The target was Replication factor A protein 3 from Ditylum brightwellii.

Target sequence: MSQQQEDGEYPRLNSKMIQTDHSHIGSIISVIGSVVSNDGSVVTLRCADGGNARIAVDPSFDTQAGSVVEIVGLLESDRSVQHFVTREIGSDFDMEVYNSMLVDVHHNPKFAEYF

Starting nanobody, numbered sequentially along the chain: QVQLVESGGGLVQAGGSLRLSCAASGFTGPPLAVWWYRQAPGKEREWVAAISLTRGSTWYADSVKGRFTISRDNAKNTVYLQMNSLKPEDTAVYYCNVVEKISSSRLEEYWGQGTQVTVSA

The two are predicted to dock like this:
Amino acid sequence: MSQQQEDGEYPRLNSKMIQTDHSHIGSIISVIGSVVSNDGSVVTLRCADGGNARIAVDPSFDTQAGSVVEIVGLLESDRSVQHFVTREIGSDFDMEVYNSMLVDVHHNPKFAEYF
Amino acid sequence: QVQLVESGGGLVQAGGSLRLSCAASGFTGPPLAVWWYRQAPGKEREWVAAISLTRGSTWYADSVKGRFTISRDNAKNTVYLQMNSLKPEDTAVYYCNVVEKISSSRLEEYWGQGTQVTVSA
């Protein structure tokens, strides 16, 4: 019989990791950032490291520019992220602390087991 | 209630072919993507192939590239894994893993019970 749900804790990437990580292409990832722009099909997200990610969206995507969100989606071979869901992040979220944690986990495999 | 059923496994000689199916039912909306994994006895489960059901993109583990093809039925009810040029190293239980969007903010993952593939020398 089919499984029970697994609440989605997906690998967390910043913009540099999205551009350089080969192991997550074709997988669901999580990226936190602020919405910079939306042209109707692509959202530009300013990630925690200050770089941008391209999020492929459909016209129903309605998050306001300036909002800090978590995007969960599929990392495509062209390094865009196909949007699946958006989760709201509180206004007191510390991007710099978050990014420092991501960099530590990414560069130290033993921390990845716990994260 | 969501149900995933893998089928198409069996015993085959090296160099042979099998086509696995992952049939899904009970979703409240269309599923977003499907992955195939496999697990040999005493080994960790390993990823094999993936397909995005929204964009049709496909991906393969290096160990199966050029031999396996993931695809979907145009009716969108079933995903297939065509396995050609099979090797004894491909022997494993094969599982499909499906992701559904259940709300604007939540995904849910489902796993099938698996289908056995055995490749004899």
């Amino acid at each position: 019989m089919s499984q029970q749900q697994e609440d989605g804790e997906y690998p967390r990437l910043n913009s540099k990791m999205i551009q350089t990580d080969h192991s997550h292409i074709g997988s669901i990832i999580s990226v936190i950032g602020s919405v910079v722009s939306n042209d109707g099909s692509v959202v530009t997200l300013r990630c925690a490291d200050g770089g941008n990610a391209r999020i492929a969206v459909d016209p129903s995507f309605d998050t306001q520019a300036g909002s800090v969100v978590e995007i969960v989606g599929l990392l495509e071979s062209d390094r865009s992220v196909q949007h699946f869901v958006t989760r709201e992040i509180g206004s007191d979220f510390d991007m710099e602390v978050y990014n420092s944690m991501l960099v530590d986990v990414h560069h130290n495999p033993k921390f990845a087991e716990y994260f | 209630q969501v149900q995933l059923v893998e089928s198409g496994g069996g015993l085959v000689q090296a160099g042979g072919s099998l086509r696995l199916s992952c049939a899904a039912s009970g979703f409240t909306g269309p599923p977003l993507a499907v992955w195939w994994y496999r697990q040999a006895p005493g080994k960790e489960r390993e990823w094999v192939a993936a397909i995005s059901l929204t964009r049709g993109s496909t991906w393969y583990a290096d160990s199966v590239k050029g031999r396996f093809t993931i695809s979907r039925d145009n009716a969108k009810n079933t995903v297939y894994l065509q396995m050609n040029s099979l090797k004894p190293e491909d022997t494993a239980v094969y599982y499909c893993n499906v992701v559904e969007k259940i709300s604007s903010s939540r995904l849910e993952e489902y796993w099938g019970q698996g289908t056995q593939v055995t490749v004899s020398a």

All structures and binding effects described here were inferred by computation rather than observed.

Round 1 tested L107F, which was predicted to be highly detrimental to binding. In the starting design, this CDR3 leucine lay against a hydrophobic patch formed by target Y10, I28, F84 and V85. With phenylalanine there, the nanobody could not be placed reliably on the target. The mutation preserved hydrophobicity, so the size or flat shape of the ring may have been at fault. The starting design remained the incumbent.

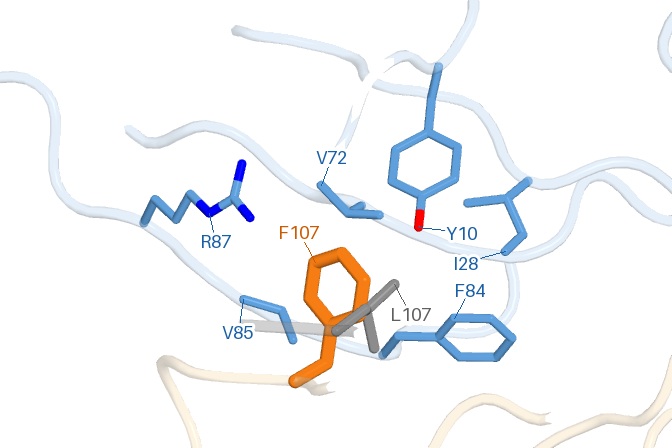
L107F is shown with the old side chain in gray, the new one in orange, and target Y10, I28, V72, F84, V85 and R87 in blue. The close-ups each come from a single predicted structure, whose polar contacts are dashed; the description keeps to bonds found in a majority of the models.

In round 2, S57N appeared in the model to leave the nanobody far worse at binding, and it was discarded. The serine, in CDR2, had formed a hydrogen bond with target E76, whereas the variant gave no dependable complex. Asparagine can also donate hydrogen bonds, which suggested that the small size or exact reach of serine mattered as well as its polarity.

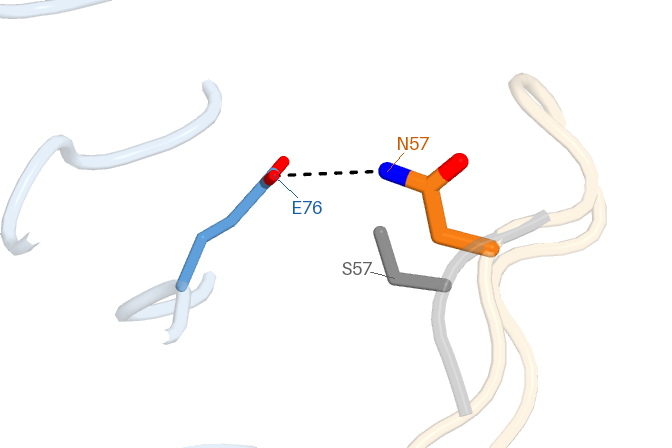
S57N is shown beside target E76.

With V99F/S104I in round 3, predicted binding suffered severely, and neither mutation was kept. Within CDR3, V99 had rested on target I28, and S104 had shared a backbone-to-backbone hydrogen bond with target T86. The variant had no well-defined binding mode. A ring at position 99 might have crowded the interface, or isoleucine might have disturbed the backbone pairing, but the effects could not be separated.

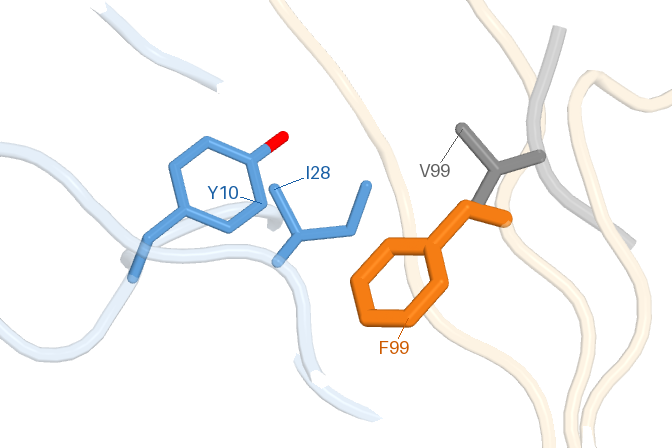
V99F is shown with target Y10 and I28.

Round 4 introduced S105W, which was roughly neutral as far as predicted binding went. This CDR3 residue hydrogen-bonded to target R87 through its backbone, and tryptophan kept that bond without adding a contact of its own. Elsewhere, binder E109 gained packing against target Y10. The position seemed to tolerate bulk because its bond did not involve the side chain, but the incumbent was retained.

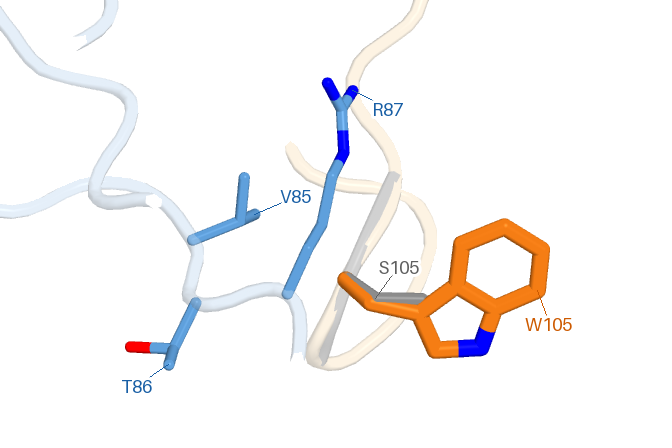
S105W is shown with target V85, T86 and R87.

In round 5, S57Q/S104N left the modelled nanobody much less able to bind and was rejected. The serines had made hydrogen bonds to target E76 and the backbone of target T86, respectively, and the variant's placement was too uncertain to assign new contacts. Given round 2, a longer amide at position 57 could have been enough to explain the loss, although S104N may have contributed.

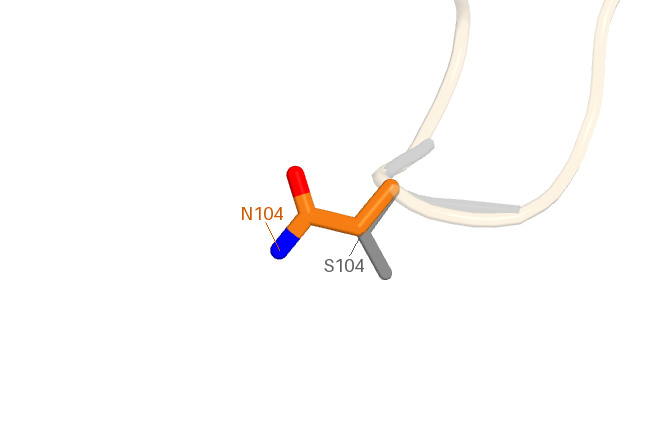
S104N is shown with no target residue close enough to be drawn.

For S57F, in round 6, computed binding fell sharply, and the incumbent stood. Phenylalanine removed the hydroxyl available to target E76 and substituted a large nonpolar ring, generally a poor neighbor for a carboxylate. No trustworthy complex emerged to show whether crowding or the missing hydrogen bond mattered more.

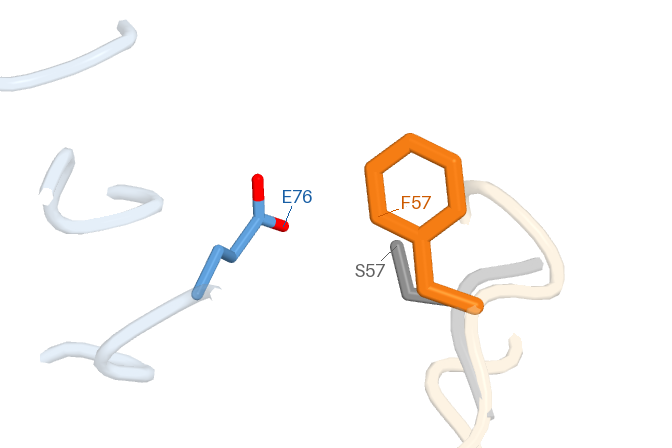
S57F is shown next to target E76.

Round 7 combined L32I/E108S, a pair predicted to be strongly detrimental. L32 in CDR1 had lain against target F84, and E108 in CDR3 against target Q5, but the variant did not settle convincingly on the target. Isoleucine branches closer to the backbone than leucine, and serine is shorter than glutamate, so either mutation could have loosened the fit. Both were dropped.

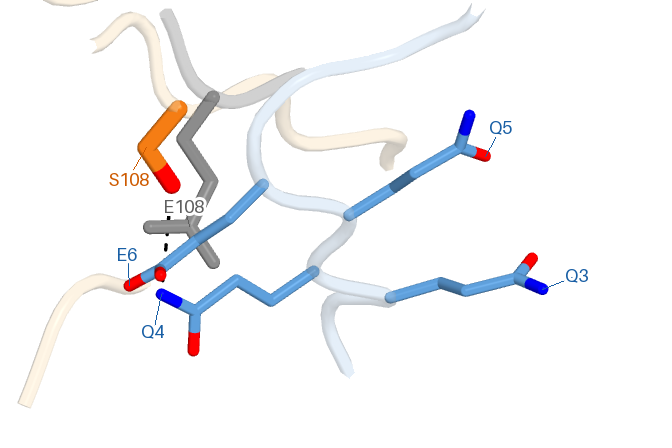
E108S is shown with target Q3, Q4, Q5 and E6.

In round 8, the model indicated that Y110P made the nanobody far worse at binding, and it was not kept. This CDR3 tyrosine had no consistent contact with the target, and the variant could not be positioned reliably, so contacts did not explain the result. Proline restricts the backbone and lacks an amide hydrogen, and it may have distorted the loop that presented binder L107 and E109.

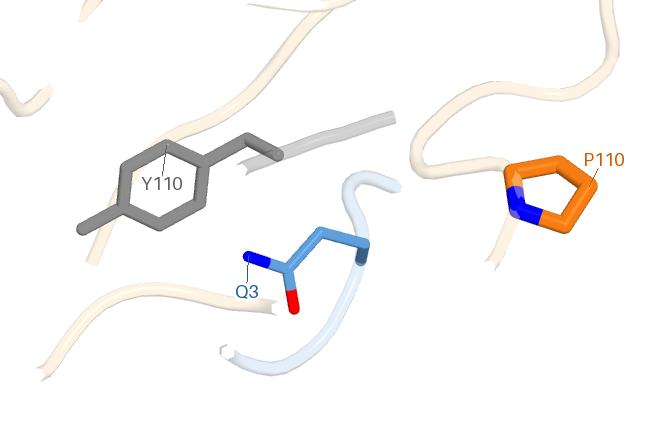
Y110P is shown near target Q3, with the variant laid onto the earlier design's pose.

With L32H/L107R in round 9, expected binding deteriorated greatly, and the incumbent was unchanged. Both leucines had touched target F84, with L107 also covering the adjoining hydrophobic surface. The variant yielded no clear arrangement. A polar histidine and a charged arginine were probably ill suited to this patch, although their separate costs were unknown.

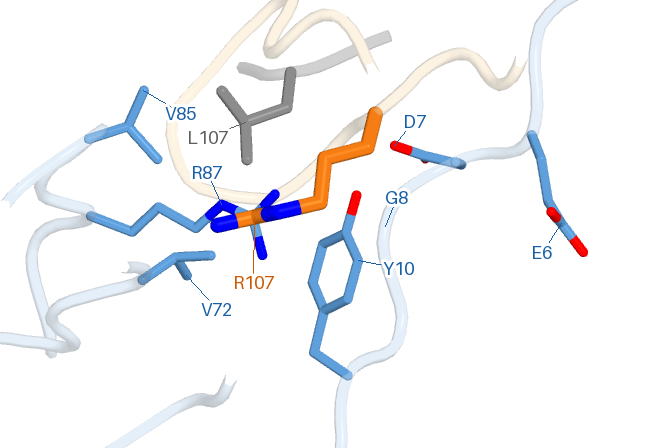
L107R is overlaid on the earlier design's pose, among target residues including E6, D7, Y10, V85 and R87.

Round 10 tested S57L, which was computed to be very harmful to binding and was rejected. The leucine side chain could not replace the hydrogen bond to target E76, and the complex was again poorly defined. Amide, aromatic and aliphatic replacements had now each fared badly in isolation, suggesting that the site favored a small hydrogen-bond donor.

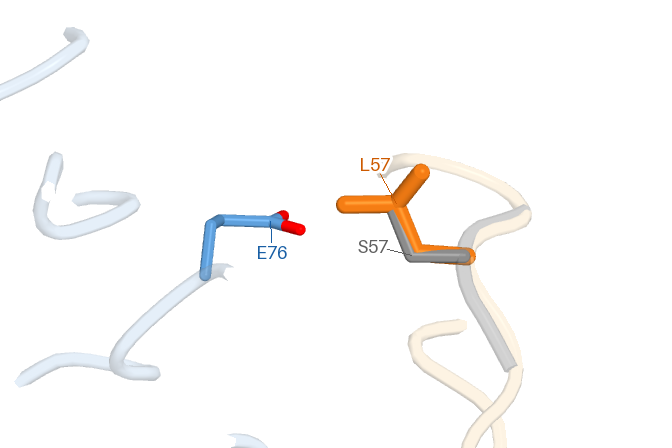
S57L is shown beside target E76, with the variant superimposed on the earlier design's pose.

In round 11, S105T/E108R appeared to leave the modelled nanobody better at binding. T105 kept the backbone hydrogen bond to target R87 and also packed against that residue, plausibly through its added methyl group. R108 lay against target Q5, as the glutamate had. Its positive charge may have suited the nearby acidic target residues E6 and D7, although it formed no salt bridge. Neither CDR3 mutation was tested alone, so the gain belonged to the pair, and both were carried forward in the new incumbent.

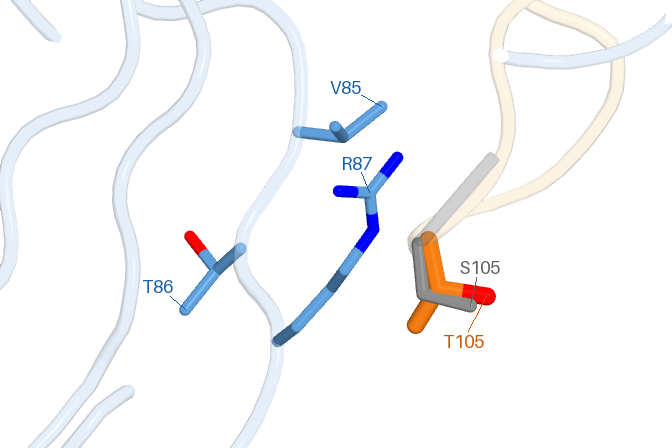
S105T is shown with target V85, T86 and R87.

With L107Y/Y110L in round 12, predicted binding dropped far below that of the new incumbent, and the pair was discarded. L107 had occupied the hydrophobic patch around target F84 and V85, whereas Y110 had only grazed target Q3 and Q4. No dependable complex was obtained. The result echoed L107F and was consistent with a poor fit for rings at position 107, though an effect of Y110L could not be excluded.

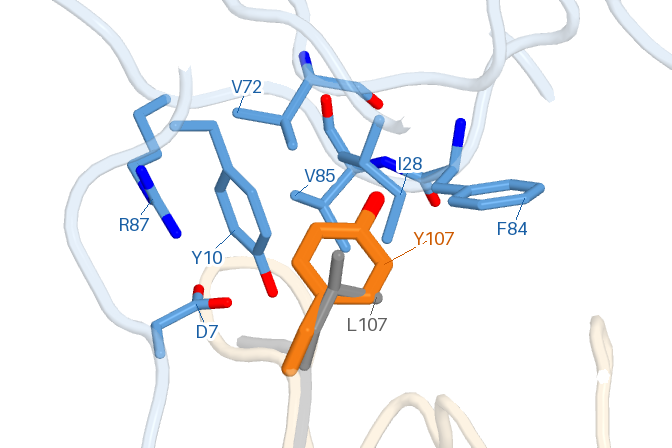
L107Y is laid onto the earlier design's pose, with target residues including Y10, I28, F84 and V85.

Round 13 introduced S52N, which was predicted to be highly detrimental and was not retained. The serine, in CDR2, had made only glancing contact with target L74. Asparagine packed against that residue and hydrogen-bonded to target E76, while binder W59 lost its hydrogen bond to target S77. The new contacts may have disturbed the polar network around target E76, which binder R55 and S57 already engaged, but the contact changes did not fully explain so large a loss.

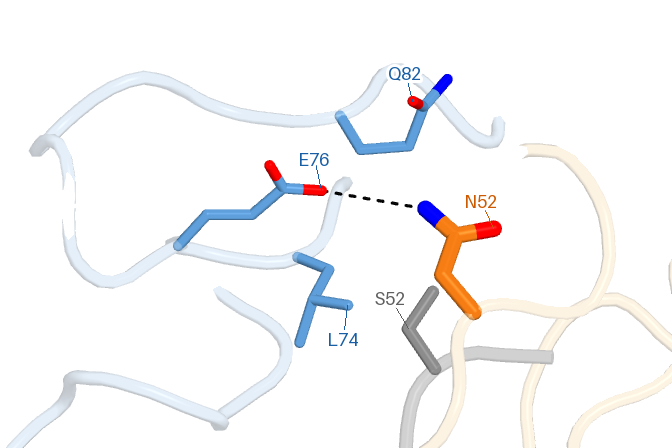
S52N is shown with target L74, E76 and Q82.

In round 14, V99I left the nanobody worse at binding in the model, and valine was retained. Isoleucine still rested on target I28, but elsewhere in CDR3, T105 lost its packing against target R87 and E109 lost its hydrogen bond to target Y10. Even one extra carbon may have shifted the loop enough to weaken other contacts.

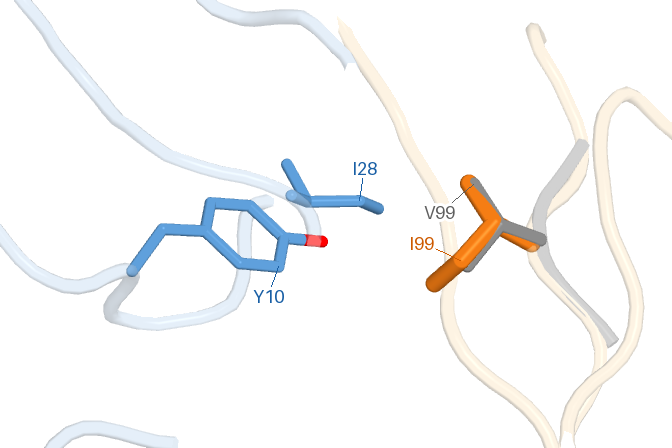
V99I is shown with target Y10 and I28.

For W59S/V99M, in round 15, computed binding suffered, and the incumbent stood. W59 in CDR2 had spread across target I25, G26, L74 and E76 and hydrogen-bonded to target S77, whereas serine merely brushed target I25 and G26. M99 kept the contact with target I28 and also reached target Y10 and F84.

The surrounding interface shifted as well. Binder W35, W47 and E109 gained packing against target F84, G26 and Q5, respectively. However, target Y10 lost its packing with binder L107 and its hydrogen bond with binder E109, and framework Q113 no longer touched target M1. The gains apparently did not offset the losses, although the decline could not be assigned to either mutation alone.

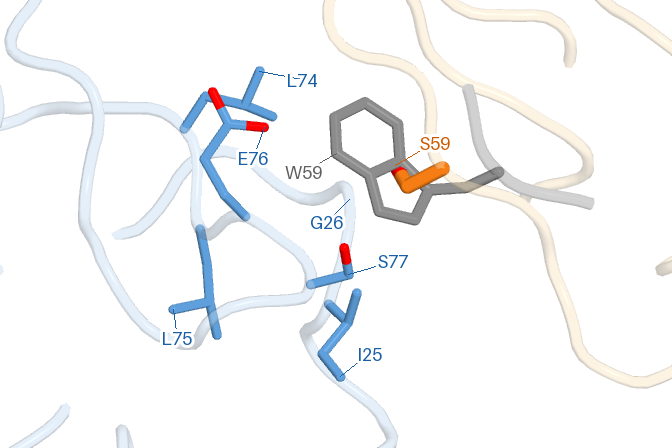
W59S is shown with target I25, G26, L74, L75, E76 and S77.

Round 16 paired K101V/E109S, which was expected to be severely detrimental to binding and was rejected. In CDR3, K101 had hydrogen-bonded to the backbone of target F84 and lain along target V85, while E109 had hydrogen-bonded to target Y10. The variant's position on the target was unresolved. Both replacements were shorter, and valine has no polar side-chain group, so either bond may have been lost.

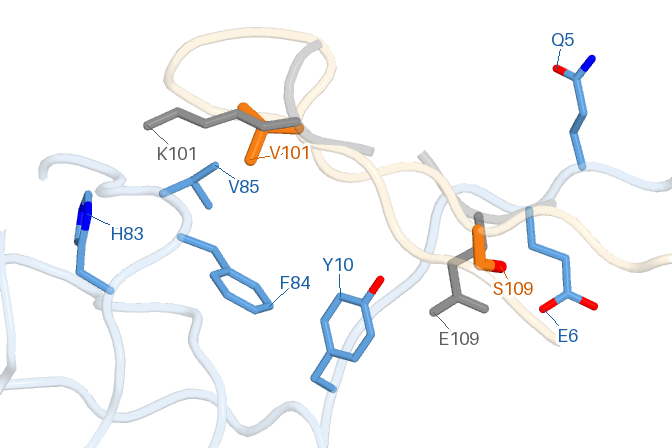
K101V/E109S is shown with target Q5, E6, Y10, H83, F84 and V85.

In round 17, T54I appeared in the model to make the nanobody better at binding, and it was carried forward. The threonine, in CDR2, had scarcely reached target Q82, whereas isoleucine packed against both Q82 and F84 of the target. Neighboring binder R55 gave up its packing against target Q82 but gained a salt bridge to target D78 and a hydrogen bond to target S80. The larger nonpolar side chain probably helped both by covering more of the hydrophobic surface and by redirecting the arginine toward additional polar partners.

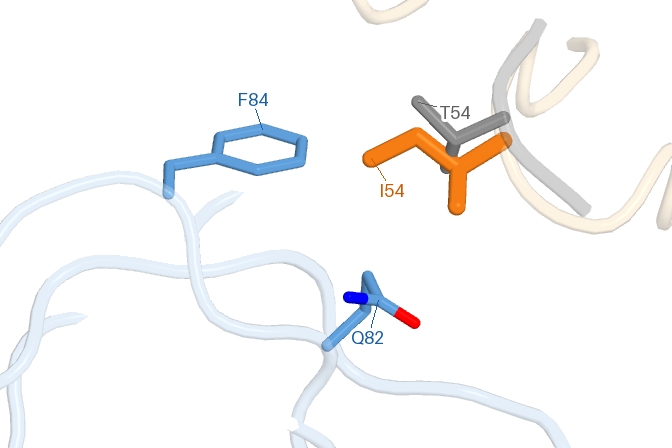
T54I is shown with target Q82 and F84.

The best design overall carried T54I/S105T/E108R. It was predicted to bind far better than the starting nanobody, and its interface was modelled with confidence.

Final sequence: QVQLVESGGGLVQAGGSLRLSCAASGFTGPPLAVWWYRQAPGKEREWVAAISLIRGSTWYADSVKGRFTISRDNAKNTVYLQMNSLKPEDTAVYYCNVVEKISSTRLREYWGQGTQVTVSA

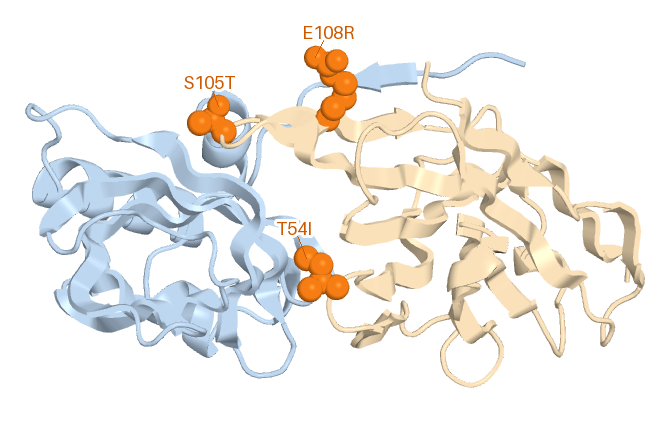
The whole final complex is shown with the target in pale blue, the binder in pale orange, and the side chains changed by T54I/S105T/E108R as orange spheres.

Taken together, the predictions favored closely fitting aliphatic side chains over the target surface formed by Y10, I28, F84 and V85. The binder supplied leucine at positions 32 and 107, isoleucine at 54 and valine at 99. Binder W35, which was never varied, rested on target I28 and bonded to the backbone of target G26, while the broad ring of binder W59 covered the region around target I25 and L74.

At the acidic target residues E76 and D78, the favored design offered R55, with the small donor S57 also engaging E76. Its CDR3 made backbone hydrogen bonds from positions 104 and 105 to target T86 and R87, and used the long side chains of K101, R106 and E109 to reach the target's F84 backbone, D7 and Y10, respectively. T105 and R108 were favored as a pair, although R108 had no steady contact in the final complex.

The predictions argued against enlarging binder S52, S57 or V99, placing a ring at 107, or putting proline at 110. Polar replacements for the leucines and shortening of W59, K101 or E109 were also disfavored, though only on the evidence of paired mutations. New contacts were not sufficient in themselves, and the variants that improved added packing while preserving the hydrogen bonds to target S77 and Y10.